Designing a nanobody against Macrococcus catalase

The target is catalase from Macrococcus: MKDKAFYIIQTIERLAKTAKGGKRAHTKGFNYSGEVKLNVEGQKLLGQYHKAHVRLSDALTTKNHISKLVPLKGMAIRFEGSNPIDLVLVTFPYFPWTKADSIYKIAQYSNAIHDANNIGVKLNLFRYLMKIEEFHKEWKKFILNQPILPTFKVKTYYNLHYFKTSDNQIVRFRTTLKGEMIILQAEIHQQPHPISELPNNYQLVDIGTIQLKEAAKENIEVFDLFQTGSNLTPLADDEIIQLRSELYIISHQRRIAEGIDYDNVIPLDKLD

The starting nanobody, numbered sequentially along its chain, is: EVQLVESGGGLVQAGGSLRLSCVASGIVIKNKYMAWYRQPPGNERDWVATIALTLERYADSVKGRFTVSRDNAKNTLYLQMNSLEPEDTATYYCWDNYHKIWGQGTLVTVSS

This is the structural model for those sequences.
Amino acid sequence: MKDKAFYIIQTIERLAKTAKGGKRAHTKGFNYSGEVKLNVEGQKLLGQYHKAHVRLSDALTTKNHISKLVPLKGMAIRFEGSNPIDLVLVTFPYFPWTKADSIYKIAQYSNAIHDANNIGVKLNLFRYLMKIEEFHKEWKKFILNQPILPTFKVKTYYNLHYFKTSDNQIVRFRTTLKGEMIILQAEIHQQPHPISELPNNYQLVDIGTIQLKEAAKENIEVFDLFQTGSNLTPLADDEIIQLRSELYIISHQRRIAEGIDYDNVIPLDKLD
Amino acid sequence: EVQLVESGGGLVQAGGSLRLSCVASGIVIKNKYMAWYRQPPGNERDWVATIALTLERYADSVKGRFTVSRDNAKNTLYLQMNSLEPEDTATYYCWDNYHKIWGQGTLVTVSS
Repeated sequence: MKDKAFYIIQTIERLAKTAKGGKRAHTKGFNYSGEVKLNVEGQKLLGQYHKAHVRLSDALTTKNHISKLVPLKGMAIRFEGSNPIDLVLVTFPYFPWTKADSIYKIAQYSNAIHDANNIGVKLNLFRYLMKIEEFHKEWKKFILNQPILPTFKVKTYYNLHYFKTSDNQIVRFRTTLKGEMIILQAEIHQQPHPISELPNNYQLVDIGTIQLKEAAKENIEVFDLFQTGSNLTPLADDEIIQLRSELYIISHQRRIAEGIDYDNVIPLDKLD
Repeated sequence: EVQLVESGGGLVQAGGSLRLSCVASGIVIKNKYMAWYRQPPGNERDWVATIALTLERYADSVKGRFTVSRDNAKNTLYLQMNSLEPEDTATYYCWDNYHKIWGQGTLVTVSS
């Protein structure tokens, strides 16, 4: 897992523009402060919170007009306090890959295409890349069923991973942005689900709102998967969640090693 | 008020063992990105170990000898140090990444 995660991060940095001191590709995003109002169910699941930082962004890191045609948007929420909760949500209702190995293969083919010096070889490698079943198979269905609108509004955002509460409930959060208000909901599940499958057999519960107030003075780009408050524990038995946790740690440590000052600084010694 | 308090340091002979504790108050350390650092006399702080969720990471100089862990019920971070060497002599600190706070440190001295 760690070696595959390291390879994936190196590939991303190499392909996305690696000459800028090893910085990751910057996503365009908008940051807001917000007022949190949780109902009884929301307080049970999350705790007591009154303020949040919200970031709206494109979920893909590509910097071309194609990202506007893909309806994949991101919302990240930090519930502020002594025990903050970070939620990372996207407009895709499930994670499209079931195995870390699929993401590793995508990175391998992407590097091979980059290194090839022959158009025929590049096109053939691209053909093999497009045959990676899990991502390619589901993408068409998602695109064909989505409205093509360059907006963050009137979309449902889904957490990328599930949580276990201290009383053993399985939950996933979702939001809807209507005007300047975020409507918060929780899916209450009877059993764990793979994040790569569309869930069913859950109770949907309203848990509160976040009223967006003003543009935030701080530009927070990095949300910490390990900021879970006092009641939530991320389900970590999913292979993709484990991979994402490794990617987060490696990416953060490499930025520190390059002398980049971050709010959430973790010194790098050696990743291997 | 958020506080981290390290303890368990002291004088130990080479080859010995110590367990350091870092008791947190004002925050819940469950799942959080927490770390141990050390500052040898007259030197800068060096990273020692990190724990995040279920993942543990170690500096090469301590890998296989040190173990980071936490007890959620006691809200305490631990560093188990085995096979101590004189080069491990330092003041050891725990670190909360979100609040960017250090504890006051606990001195570990390893004699030859």

All structures and binding outcomes here are computed predictions rather than experimental measurements.

What does A52S+R57L do in the binder's CDR2 loop? Computed binding falls sharply. Ala52 lay against target Phe226, while Arg57 touched target Ile249 and formed a salt bridge with Glu246. The candidate has no reliable pose, so its contacts cannot explain the loss. The starting design remains the parent sequence, on which the next candidate is built.

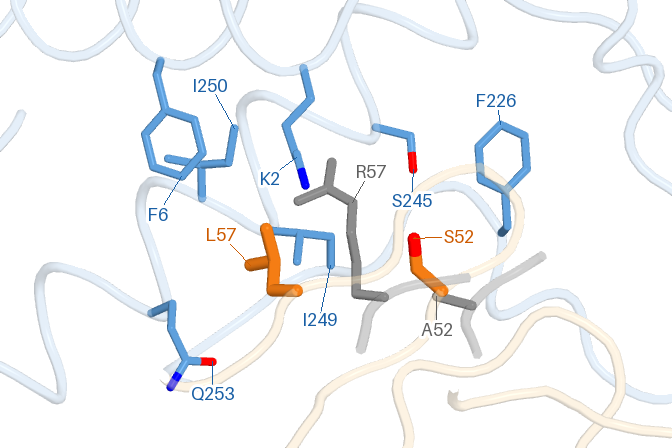
A52S+R57L near target Phe226 and Ile249, with old side chains gray, new ones orange and target residues blue. These views use one predicted model apiece and draw its polar contacts as dashes; the description keeps to bonds found in a majority of the models.

How does I27L+R57L, spanning CDR1 and CDR2, fare? It brings a predicted gain and becomes the parent sequence. Position 27 only grazes target Ser82 and Asn83 either way. Leu57 gives up the salt bridge but escapes the like charge of target Lys2 and rests on Ile249 and Ile250, a greasy helical patch that plausibly suits leucine. The pose also shifts, bringing binder Lys32 to target Gln227 and moving binder Tyr33 from target Phe226 to Asp224 and Ile256. Neither substitution can take sole credit.

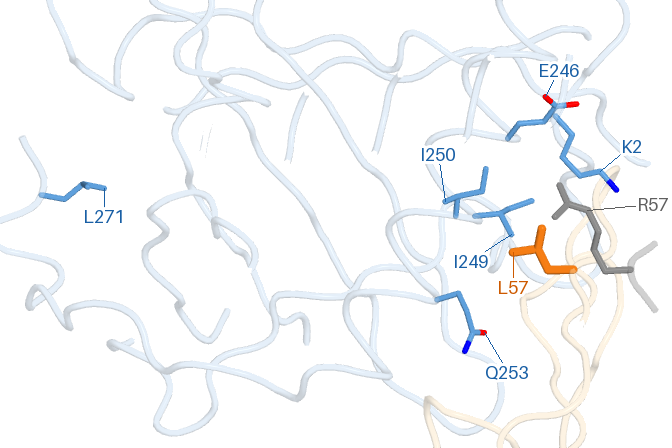
R57L beside target Lys2, Glu246, Ile249 and Ile250.

What follows from N97L+Y98Q in CDR3? The predicted effect is strongly negative. Asn97 touched target Ile256, and Tyr98 lay against target Arg78 and Pro84 while hydrogen bonding to the Gly81 backbone. No dependable pose remains. Losing the ring may matter, though the two effects cannot be separated.

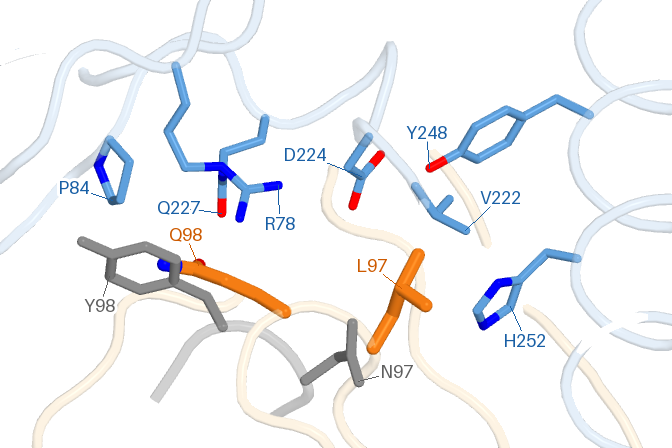
N97L+Y98Q near target Arg78, Pro84 and His252.

What about Y33S in CDR1? It is expected to hurt badly. Tyr33 pressed against target His252, Gln253 and Ile256, hydrogen bonding to Gln253 and, through its backbone, to Asp224. Serine is probably too short to span this surface, and the candidate cannot be placed with confidence.

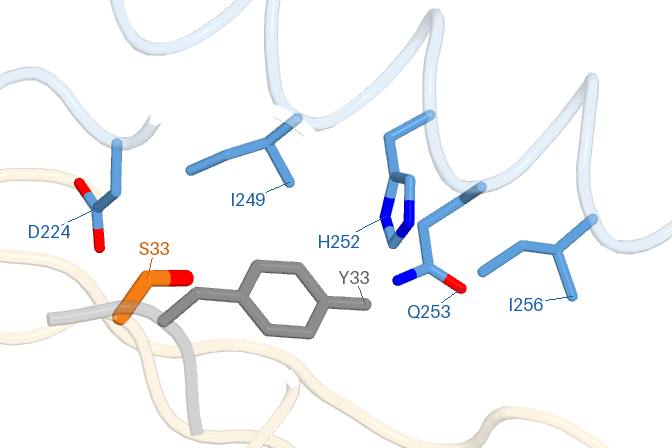
Y33S beside target His252, Gln253 and Ile256.

How does K30A+L55S, in CDR1 and CDR2, compare? The modelled interaction gets stronger, and both substitutions enter the parent sequence. Lys30 hydrogen bonded to target Ser230 and Thr233, whereas Ala30 merely brushes target Phe226. Ser55 keeps leucine's contacts with target Glu246 and Ile249 and adds hydrogen bonds to Ser245 and Glu246, suggesting that a small hydroxyl suits this polar spot. Binder Lys32 also gains a backbone hydrogen bond with target Phe226, so either loop could contribute.

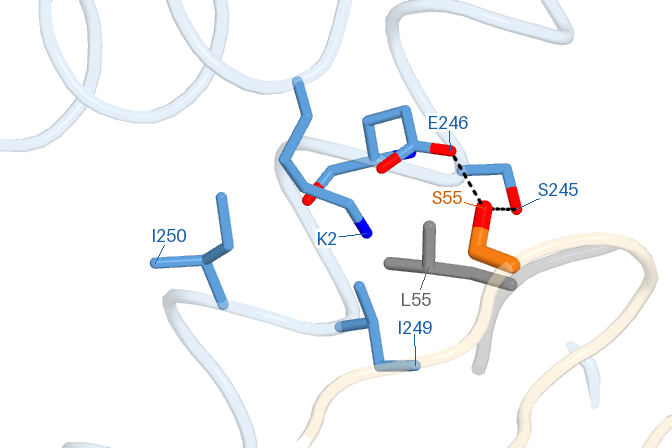
L55S beside target Ser245, Glu246 and Ile249.

What happens with K32N+Y33N in CDR1? There is a large predicted loss, with no trustworthy pose. Lys32 lay along target Gln227 and hydrogen bonded to it, while Tyr33 covered the target helix from Ile249 to Ile256. Asparagine can form hydrogen bonds but probably lacks the reach at one or both positions.

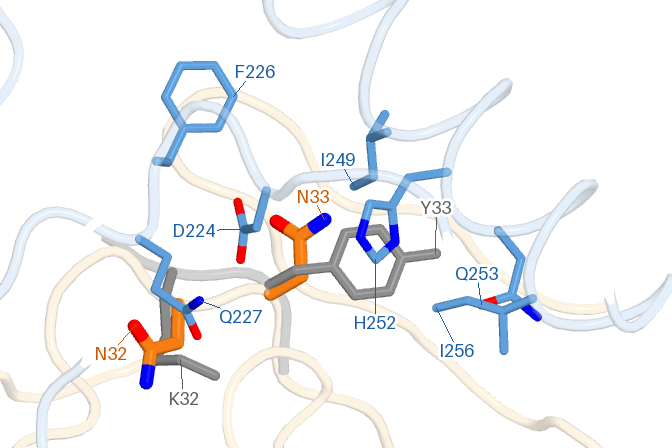
K32N+Y33N laid onto the parent's pose, near target Gln227, His252 and Gln253.

Where does Y98I, in CDR3, take computed binding? It goes far down. Tyr98 contacted target Arg78, Glu80 and Pro84, with hydrogen bonds to Glu80 and the Gly81 backbone. Isoleucine offers neither a flat ring nor a hydroxyl, which may be why no convincing pose emerges.

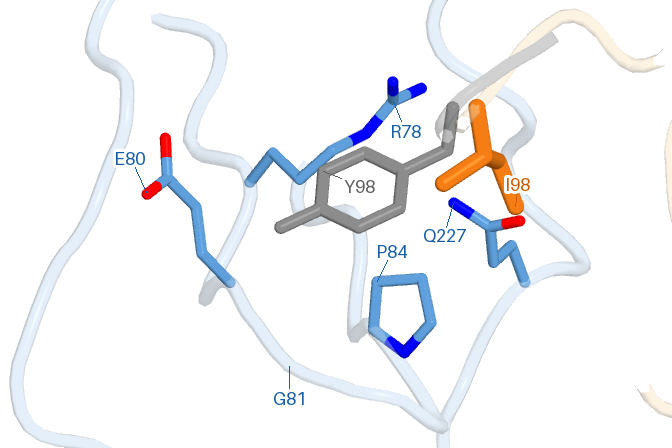
Y98I beside target Arg78, Glu80, Gly81 and Pro84.

What is the effect of N31M in CDR1? The modelled interaction gets much weaker, and the binder's placement becomes uncertain. Asn31 rested on target Pro234. The longer methionine might fit poorly there, but that modest contact does not readily explain so large a loss.

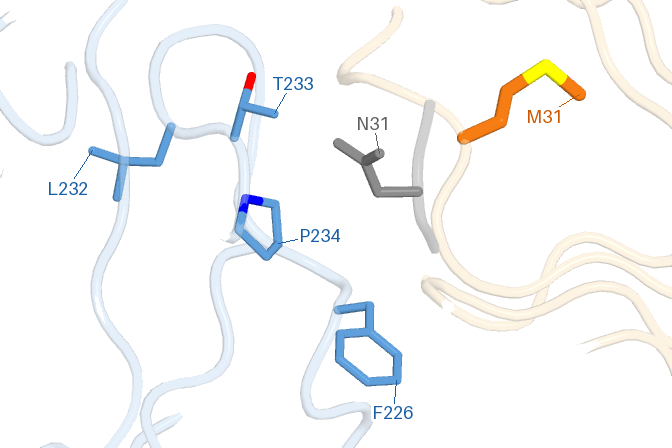
N31M laid onto the parent's pose, near target Thr233 and Pro234.

How does CDR1 respond to V28P? The predicted loss is large, leaving no reliable pose. Val28 nestled against target Asn83 and Ser230 and used its backbone to hydrogen bond with Asn83. Proline lacks an amide hydrogen and restricts the backbone, either of which could disrupt this arrangement.

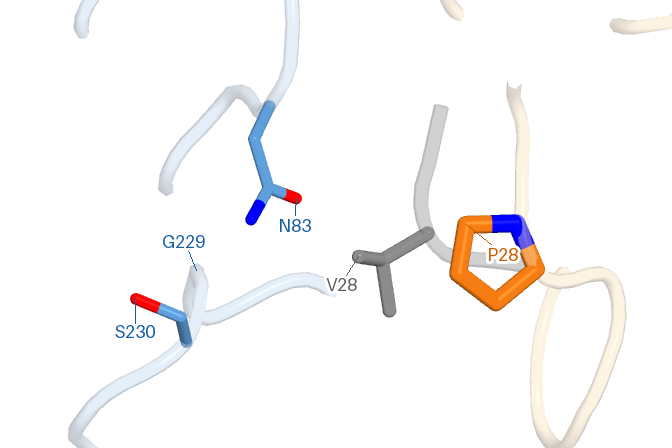
V28P beside target Asn83, Gly229 and Ser230.

What comes of K32S+S55F, across CDR1 and CDR2? Computed binding drops steeply, and no pose is dependable. Serine at 32 may fall short of target Gln227, which lysine reached. Phenylalanine at 55 puts a bulky ring where serine hydrogen bonded to target Ser245 and Glu246. Either could be responsible.

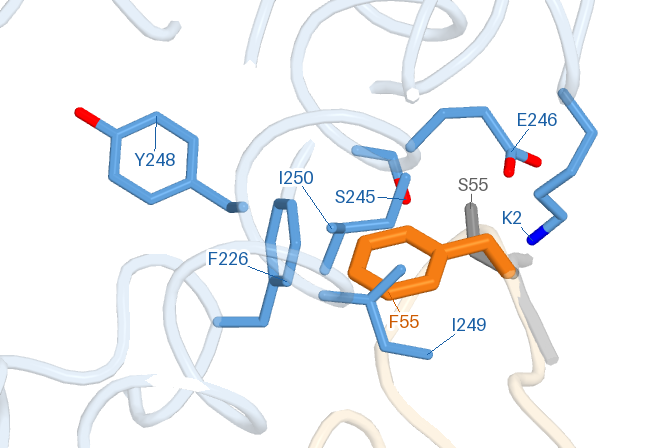
S55F laid onto the parent's pose, near target Ser245, Glu246 and Ile249.

What if L27I+L57R restores two starting residues? The predicted effect is negative, so both leucines stay. Position 27 remains marginal to the interface. Arg57 gains a salt bridge with target Asp3 and still meets Ile249 and Ile250, but loses leucine's contacts with target Phe6 and Gln253. Binder Tyr98 also loses its hydrogen bond to target Glu80. The salt bridge apparently does not make up for these losses.

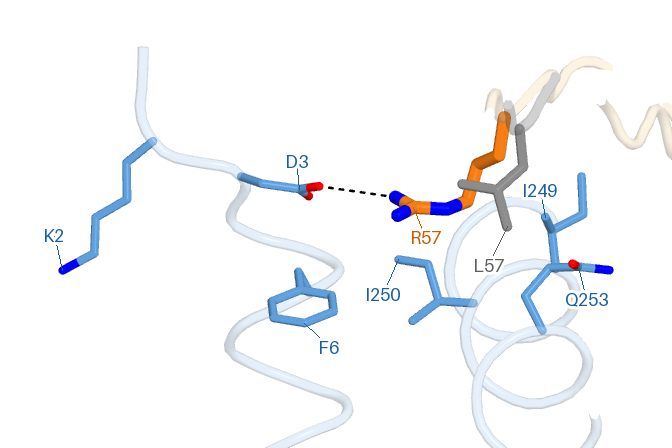
L57R beside target Asp3, Phe6, Ile249 and Ile250.

How does Y33W fare in CDR1? Computed binding is essentially unchanged, and the parent sequence keeps tyrosine. Trp33 preserves the backbone bond to target Asp224 and the packing against His252 and Ile256. It gives up target Ile249 and Gln253 but hydrogen bonds to His252. Another large aromatic seems able to do the same job.

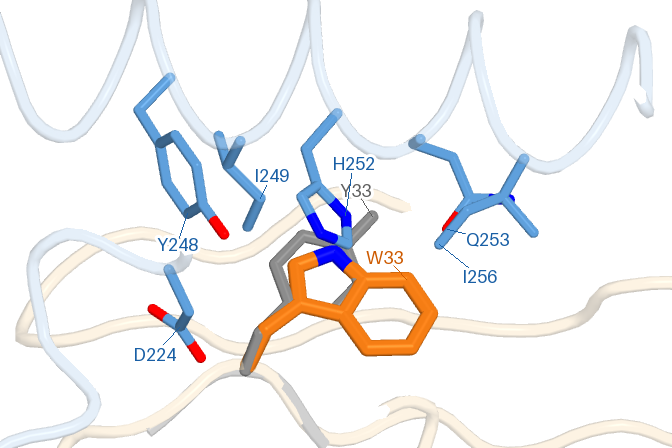
Y33W beside target Asp224, His252 and Ile256.

What does A30P do in the same loop? It is expected to hurt greatly. Ala30 only skimmed target Phe226, and Pro30 makes no lasting contact. The pose shifts, however: binder Lys32 and Tyr98 lose their hydrogen bonds to target Gln227 and Glu80 respectively, and binder Asn97 leaves target Ile256. Proline probably acts by reshaping the loop.

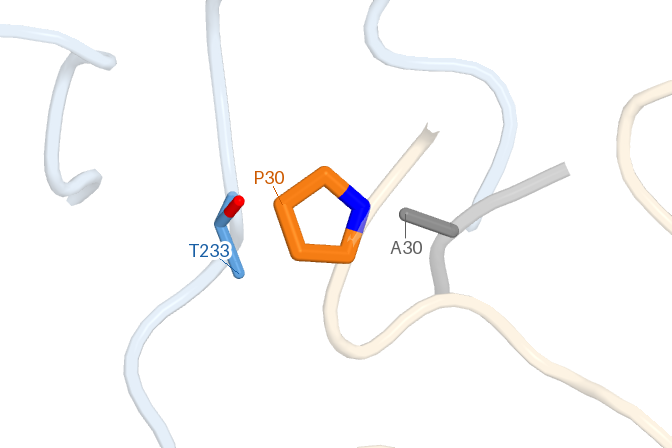
A30P near target Thr233.

And what of Y33H? The predicted effect is strongly negative, with no credible pose. Histidine is aromatic, but smaller and more polar than tyrosine or tryptophan, so it may not cover target His252 and Ile256 as they do.

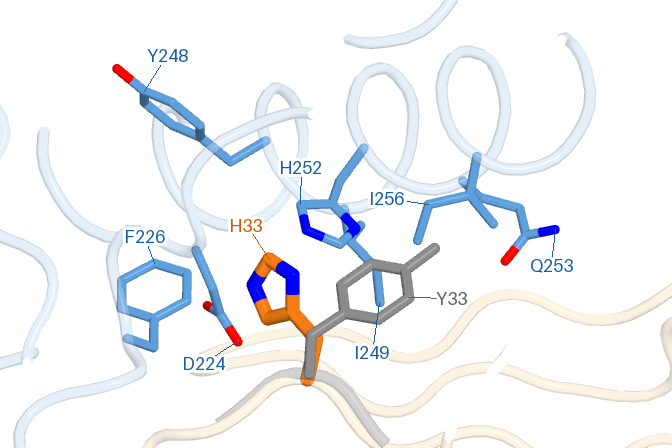
Y33H laid onto the parent's pose, near target His252, Gln253 and Ile256.

What does A52S do by itself in CDR2? Computed binding goes up, and Ser52 joins the parent sequence. Alanine and serine both sit against target Ile249, so the contacts do not explain the gain. Ser52 and Leu57 together gave a large predicted loss in the starting design, suggesting that their effect depends on the surrounding sequence.

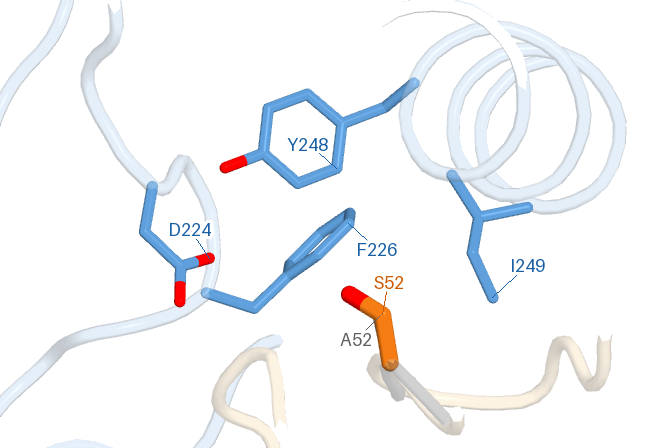
A52S near target Phe226, Tyr248 and Ile249.

How does V28R+L53A, in CDR1 and CDR2, turn out? The modelled interaction gets far weaker, without a reliable pose. Val28 fitted against target Asn83 and Ser230, where a long, charged arginine may be awkward. Leu53 covered target Phe226, Pro234 and Ala236, a nonpolar patch that alanine probably cannot fill. Their separate effects are unknown.

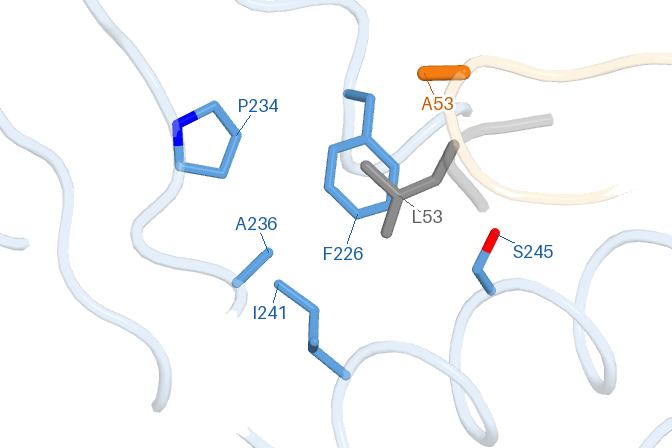
L53A beside target Phe226, Pro234 and Ala236.

The best design carries I27L+K30A+A52S+L55S+R57L and shows a large predicted gain over the start, with a confidently modelled interface: EVQLVESGGGLVQAGGSLRLSCVASGLVIANKYMAWYRQPPGNERDWVATISLTSELYADSVKGRFTVSRDNAKNTLYLQMNSLEPEDTATYYCWDNYHKIWGQGTLVTVSS

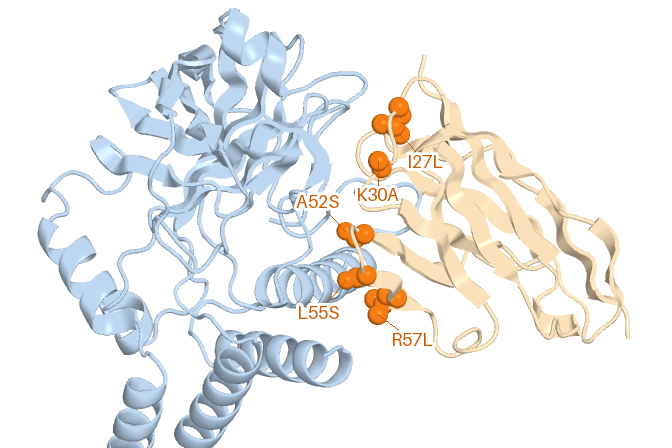
The final complex, with the target pale blue, the binder pale orange and side chains that differ from the start as orange spheres.

Against this target, the predictions favor a large aromatic, tyrosine or tryptophan, at binder position 33 to cover target His252 and Ile256, and tyrosine at 98 to meet target Arg78, Glu80 and Pro84. Along the target helix from Ser245 to Gln253, they favor serine at binder position 52, a small hydrogen bonding serine at 55 and a nonpolar leucine at 57, although the latter two were only tested alongside other substitutions.

They also favor keeping binder Val28 and Asn31 against the target's loops and, on evidence from paired substitutions, the long Lys32 by target Gln227 and the hydrophobic Leu53 by target Phe226. They argue against proline at 28 or 30, methionine at 31, smaller residues at 33 and isoleucine at 98.